The target is an ESX-1 secretion-associated protein from Segniliparus, or possibly one domain of it.

Target sequence: MQPAEVRRIGSELQGDGNQVGRIETDVITAGNLLVSALSGTPAASSAQGFATGTAQLGESMNKYHDYLVAFGQSLISAAASYEKIDEHHGRAFASVENKIDQADAPFRGFQG

The starting design was a 75-residue minibinder with three helices: LSEILNSFLGFKDIVESIIENSDDDEIIKKLAKAVNGDDDDDDDDDDQKEAAKELLRMLDSSEDSLDSLFDKLNV

Modelled complex:
Amino acid sequence: MQPAEVRRIGSELQGDGNQVGRIETDVITAGNLLVSALSGTPAASSAQGFATGTAQLGESMNKYHDYLVAFGQSLISAAASYEKIDEHHGRAFASVENKIDQADAPFRGFQG
Amino acid sequence: LSEILNSFLGFKDIVESIIENSDDDEIIKKLAKAVNGDDDDDDDDDDQKEAAKELLRMLDSSEDSLDSLFDKLNV
Repeated sequence: MQPAEVRRIGSELQGDGNQVGRIETDVITAGNLLVSALSGTPAASSAQGFATGTAQLGESMNKYHDYLVAFGQSLISAAASYEKIDEHHGRAFASVENKIDQADAPFRGFQG
Repeated sequence: LSEILNSFLGFKDIVESIIENSDDDEIIKKLAKAVNGDDDDDDDDDDQKEAAKELLRMLDSSEDSLDSLFDKLNV
């Protein structure tokens, strides 16, 4: 796999992570607006559960945002190292493969 | 990943249900005020309804984006 392609994939993953962050902001904005609208109405007690669910969804999205950005940055860093060591062949990519496996595993352990 | 998508769909369903099941001008009026800011044109029912629909459009757009991301990353 060419270093330029690895860098491009890393940049794309950072963009994807940032988009998750924007959607998280939209969720929190919509949730806060609706909770405020329900305040002072007969549905105010139901708003508490909704506010909790909104916060939980926002937290999950924020963690996924952080994961994608960190993973993308790891790919960009590996591509930069590979270009610098291009004439040494091979060893930097073994390190990148190992980091990709580690980045996937923590997300699975984060469920719940 | 799919857990986040399912949670978002549930969130969107709740927001949609509250807006659709609310014949109460109070909730729609407060939502329109928050969306548009403190505006003196809160006398117009079409403006209030449009502000609530704008919120749903934002969530629909967010759903489309999230769905595309999950297809891209999950496949």

The site is a mostly helical surface. The target's I23, V27, A30, L33, L34, A37, L38, F50, L57, M61 and Y64 form a long hydrophobic strip, with the polar E12, D16, Q19 and D26 toward one side. Every effect described here rests on an interface score from a structure prediction model, so both structures and outcomes were computed, not measured.

Each variant carried three substitutions in the binder and was compared with the running best, initially the starting design.

## Variant 1

F11H, L66F and L73I lowered predicted affinity. The binder's F11, in helix 1, had lain against the target's V27, A30, G31, F50, T54 and L57, a largely nonpolar pocket that may suit a polar histidine poorly. In helix 3, L66 had touched target I23, and L73 target Y64 and L68. The variant could not be placed reliably, so its new contacts are unknown.

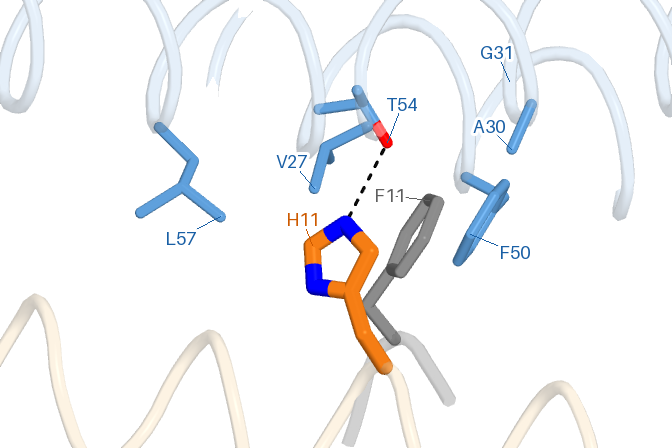
F11H by target V27, F50, T54 and L57, with the old side chain gray, the new one orange and target residues blue. Dashes in these pictures mark polar contacts in a single prediction; only those that persist from model to model count as bonds in the text.

## Variant 2

With L1K, I18H and V35A, the design scored below the running best. Binder L1 had rested on target Y64 and binder I18 on target L34 and L38, while binder V35 had no stable partner. The binding mode was uncertain, but making two hydrophobic contact residues polar is a plausible cause.

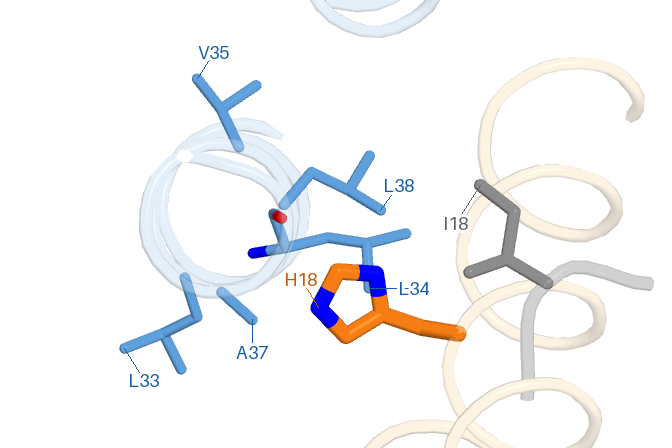
I18H overlaid on the earlier pose, near target L34, A37 and L38.

## Variant 3

F11W, V15A and A34L raised predicted affinity, and all three were carried forward. The binder's W11 kept most of the phenylalanine's contacts and added a hydrogen bond to target T54. Tryptophan offers both a broad nonpolar face and an NH donor, which suits a hydrophobic pocket containing a hydroxyl group.

The smaller binder A15 stayed on target F50 but left target L34, which binder I19 and L55 now touched. Binder I18 likewise exchanged target L34 for F50. In helix 2, the binder's new L34 reached target S36 as well as L33. No substitution can be credited alone.

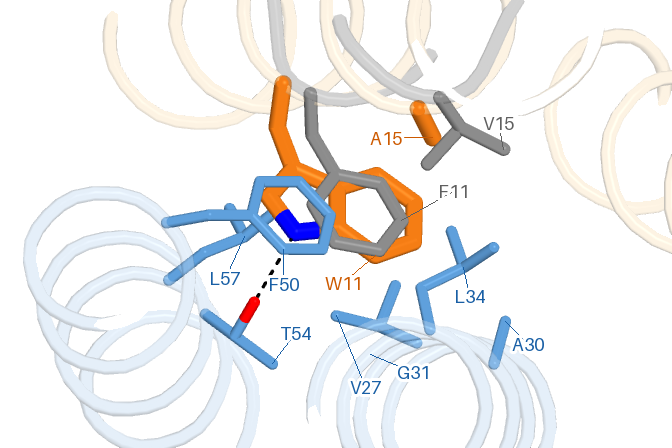
F11W and V15A, with target V27, L34, F50, T54 and L57.

## Variant 4

Predicted affinity fell sharply with W11L, L59F and L66M, and no dependable complex emerged. Leucine cannot reproduce binder W11's hydrogen bond to target T54 and would probably underfill the pocket. The helix 3 changes may also have mattered, since binder L66 had met target I23 and M61, and binder L59 had grazed target A30.

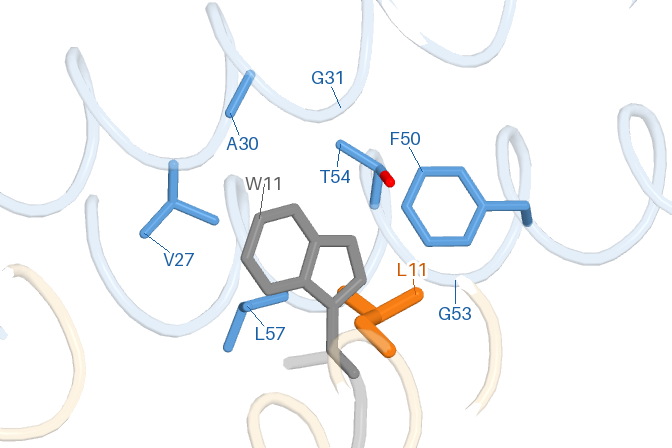
W11L amid target V27, F50, T54 and L57.

## Variant 5

I4W, M58H and L69Y were computed to be strongly unfavorable. Binder I4 had fitted against target S60, M61 and Y64, binder M58 against target D26 and A30, and binder L69 against target D16 and Q19. Three new rings may have crowded these spots, although the pose was too uncertain to show it.

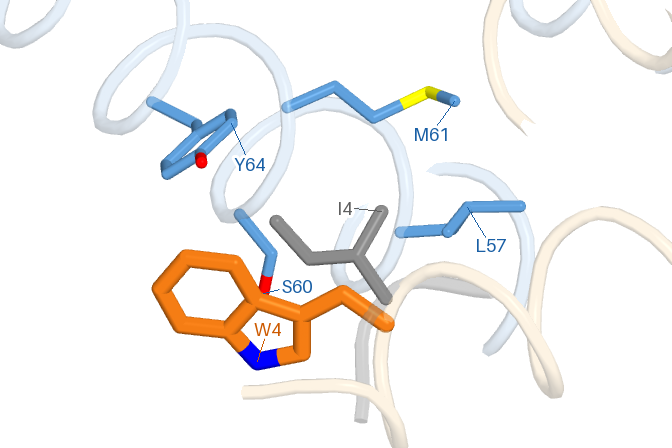
I4W superimposed on the earlier pose, beside target S60, M61 and Y64.

## Variant 6

I27M, K30E and S65N left predicted affinity about level and were not kept. Binder M27 held target A37 and traded L38 for T41. Binder E30 still touched target A37 but lost the lysine's hydrogen bond to the target S39 backbone. Binder N65 stayed on target I23 without the serine's bond to Q19. These two hydrogen bonds therefore appeared dispensable, unless another change offset their loss.

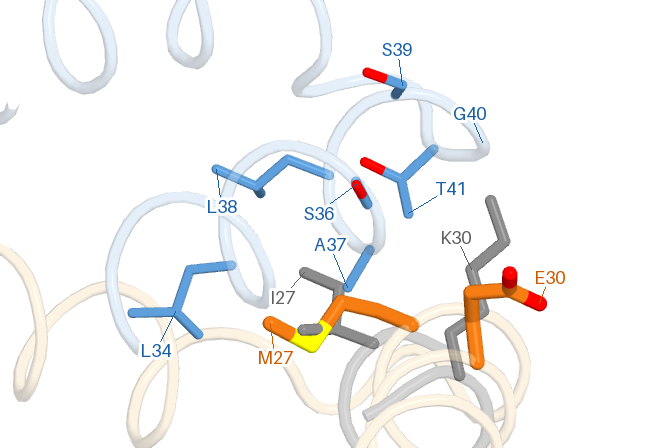
I27M and K30E near target A37, L38, S39 and T41.

## Variant 7

The combination of L1I, K30F and M58N scored far below the running best, with no trustworthy placement. Binder L1 had touched target Y64. Phenylalanine could not keep binder K30's bond to target S39, but variant 6 had tolerated that loss. Likelier causes are the ring's bulk beside target A37, or the short, polar binder N58 failing to cover target D26 and A30.

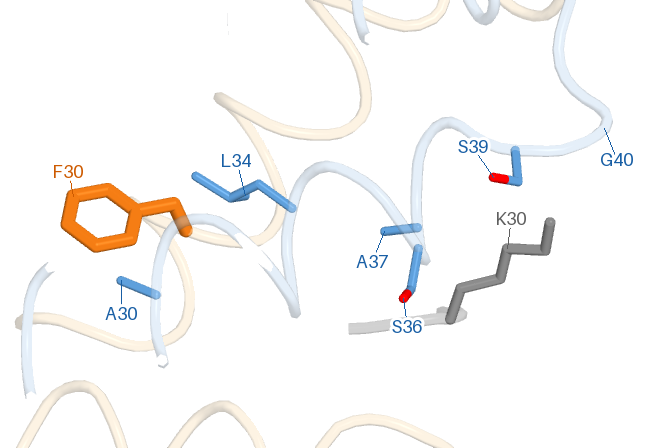
K30F laid over the earlier pose, by target S36, A37 and S39.

## Variant 8

S62V, S65N and L69Y, all in helix 3, brought a large fall in predicted affinity and left the pose unresolved. Valine removed the hydroxyl through which binder S62 had bonded to target D26. S65N had been tolerated in variant 6, whereas L69Y, facing target D16 and Q19, had also appeared in the poorly scoring variant 5. Suspicion thus falls mainly on binder V62 and Y69.

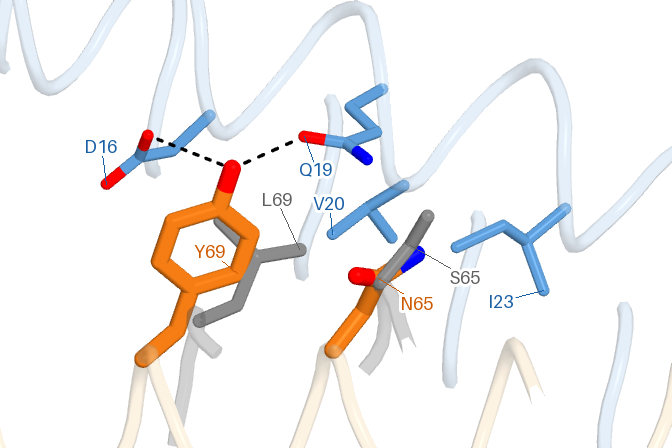
L69Y and S65N alongside target D16, Q19, V20 and I23.

## Variant 9

L1V, I18Q and L31F were computed to be unfavorable. Binder I18 had sat between target L38 and F50, where glutamine's amide would find little to bond with, much like the histidine in variant 2. Binder L31 had lain on target L33 and L34, and binder L1 on target Y64. The prediction gave no credible arrangement for their replacements.

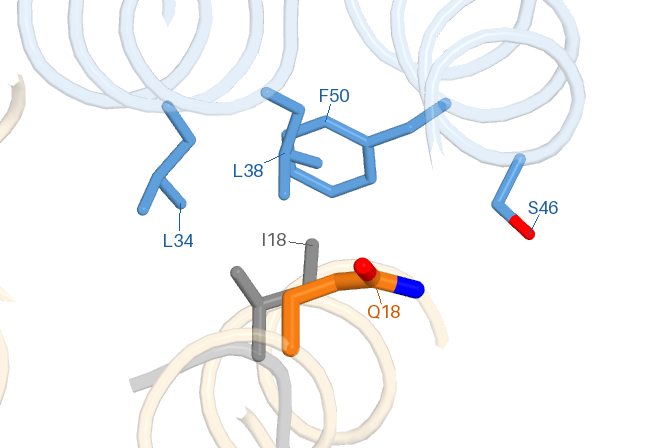
I18Q with target L34, L38 and F50.

## Variant 10

Predicted affinity dropped with A15G, I18V and K30L, and the new contacts could not be established. Binder A15 and I18 had both touched target F50, so trimming them probably left its ring less covered. Glycine also tends to destabilize a helix. The leucine replaced binder K30, which had contacted target A37 and S39.

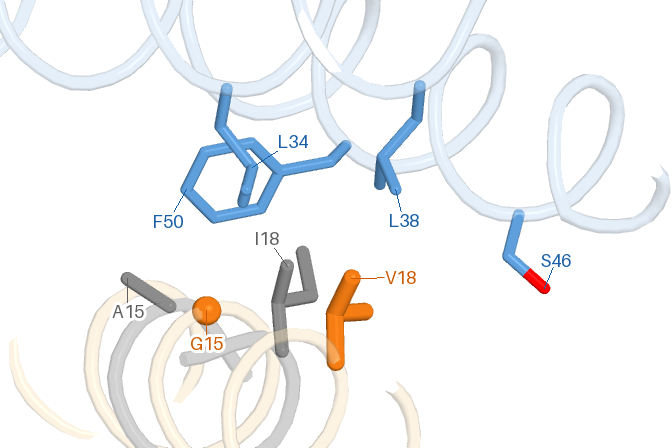
I18V and A15G near target L34, L38 and F50.

## Variant 11

F8W, L66S and L69T scored well below the running best by a wide margin. Binder F8 had nestled against target V27, L57 and M61, where tryptophan may be too large. Small polar replacements for binder L66 and L69 would also remove cover from target I23, M61, D16 and Q19. With the docking uncertain, both explanations remain tentative.

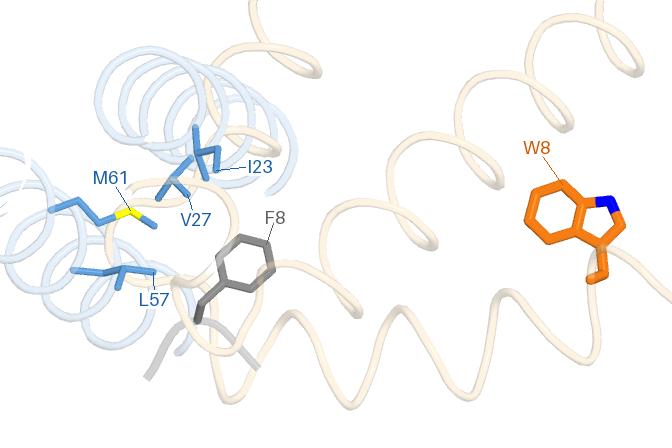
F8W overlaid on the earlier pose, among target I23, V27, L57 and M61.

## Variant 12

With L1M, I4L and S22H, predicted affinity rose greatly, and this design became the running best. Binder L4 touched the same target residues as the isoleucine had: S60, M61 and Y64. Binder M1 lost the contact with target Y64, and position 22 had no steady partner before or after. Elsewhere, binder E26 gained target T41 and binder L69 lost target Q19.

These contacts do not explain so large a gain. Leucine favors helices more than isoleucine does and may have seated the start of helix 1 better, but it was not tested alone.

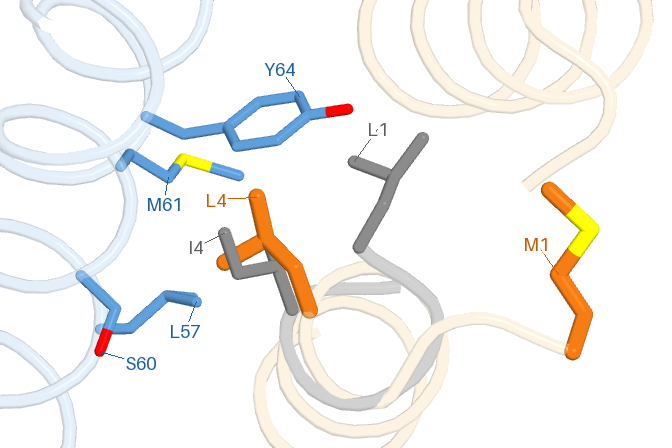
I4L and L1M beside target S60, M61 and Y64.

## Variant 13

N21E, I27V and V35I scored above the running best and were retained. In helix 2, binder I27 had by now been touching only target L38, whereas the smaller V27 met target A37, L38 and T41. Valine may have let the helix settle closer to this edge of the site, though binder E26 lost target T41. Binder position 21 remained without a stable contact, and position 35 still only brushed target L33.

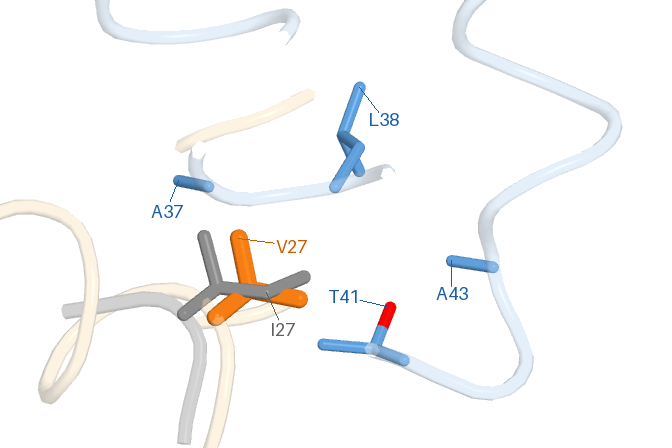
I27V next to target A37, L38 and T41.

## Variant 14

L4F, A15S and L34M were computed to be highly unfavorable. Binder F4 kept target S60, M61 and Y64, but nearby binder F8 lost target M61, perhaps displaced by the added ring. The polar binder S15 only skimmed target L34 and F50, where alanine had sat against F50. Binder M34 added target L33 to S36 and A37, while binder L31 lost target A37. Touching the same residues, or more, did not guarantee a good score.

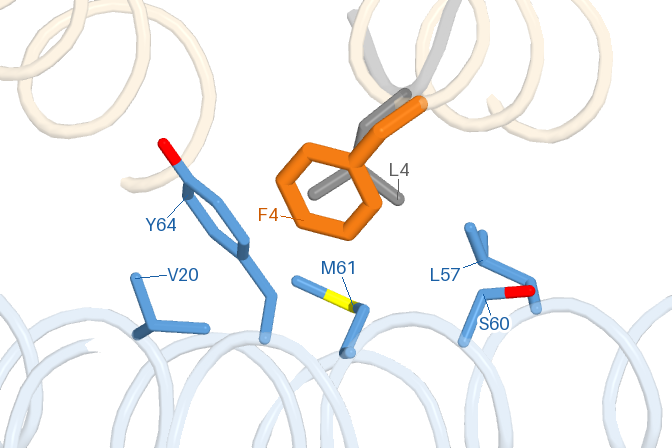
L4F with target L57, S60, M61 and Y64.

## Variant 15

Predicted affinity fell steeply with L4N, L66P and L73F, and the binder's position was left in doubt. Asparagine put a polar group where binder L4 had covered target M61 and Y64. Proline, replacing binder L66 opposite target I23, probably disrupted helix 3. Binder L73 had made only glancing contact with target L13 and D16.

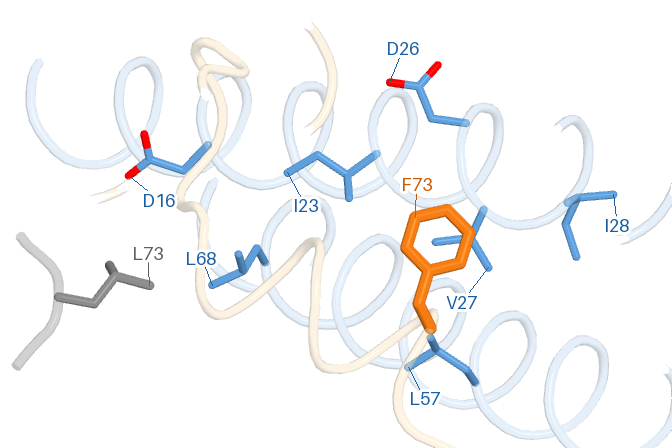
L73F superimposed on the earlier pose, with target D16, I23, L57 and L68 among the residues shown.

## Variant 16

The design with W11Q, D40P and M58I scored far below the running best. Binder Q11 kept a hydrogen bond to target T54, added one to the target F50 backbone and touched target G53, but lost target V27. Hydrogen bonds apparently could not replace the aromatic ring's bulk.

Binder I58 still met target D26, and loop position 40 stayed without a steady contact. Binder F8, V27 and L31 lost target M61, A37 and L34 respectively, while binder I18 gained target L34 and binder H22 gained target A43, suggesting a wider shift in fit.

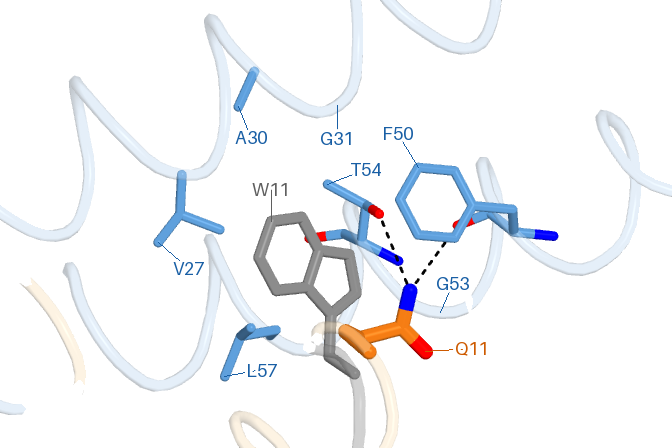
W11Q surrounded by target V27, F50, G53, T54 and L57.

## What the target wants

The best design overall was variant 13, which combined the substitutions of variants 3, 12 and 13. Its predicted affinity was far above that of the start, and its interface was modelled with confidence.

Final sequence: MSELLNSFLGWKDIAESIIEEHDDDEVIKKLAKLINGDDDDDDDDDDQKEAAKELLRMLDSSEDSLDSLFDKLNV

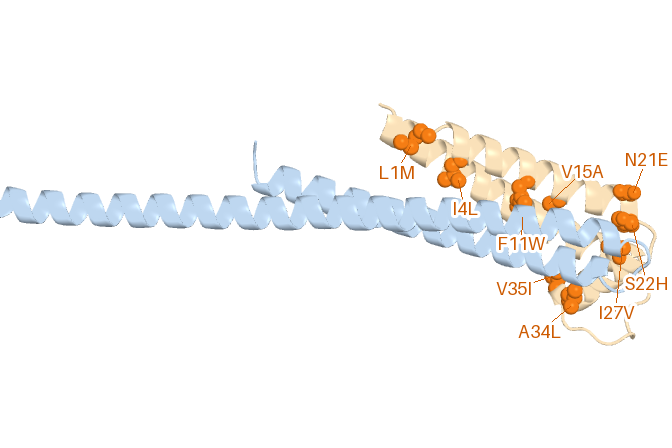
The final complex, with the target pale blue, the binder pale orange and side chains that differ from the start as orange spheres.

Because substitutions always came in groups, these preferences are inferences. In binder helix 1, the predictions favor a large aromatic at position 11, ideally tryptophan, covering target V27, F50 and L57 and bonding to T54. They also favor leucine at 4 against target M61 and Y64, phenylalanine at 8, and alanine at 15 with isoleucine at 18 around target F50.

In binder helix 2, the favored residues are aliphatic, with V27, L31 and L34 covering the target's stretch from L33 to T41. In helix 3, the best design kept binder M58 and S62 at target D26, L66 on target I23 and L69 by target D16 and V20. Binder K72 formed salt bridges with target E12 and D16, but was never varied.

The predictions argue against polar residues at binder positions 4, 11, 15, 18 and 66, against smaller side chains at 11, against added bulk at 4, 8 and 69, and against proline within a helix. Overall, they favor closely fitted hydrophobic coverage of the strip over extra hydrogen bonds.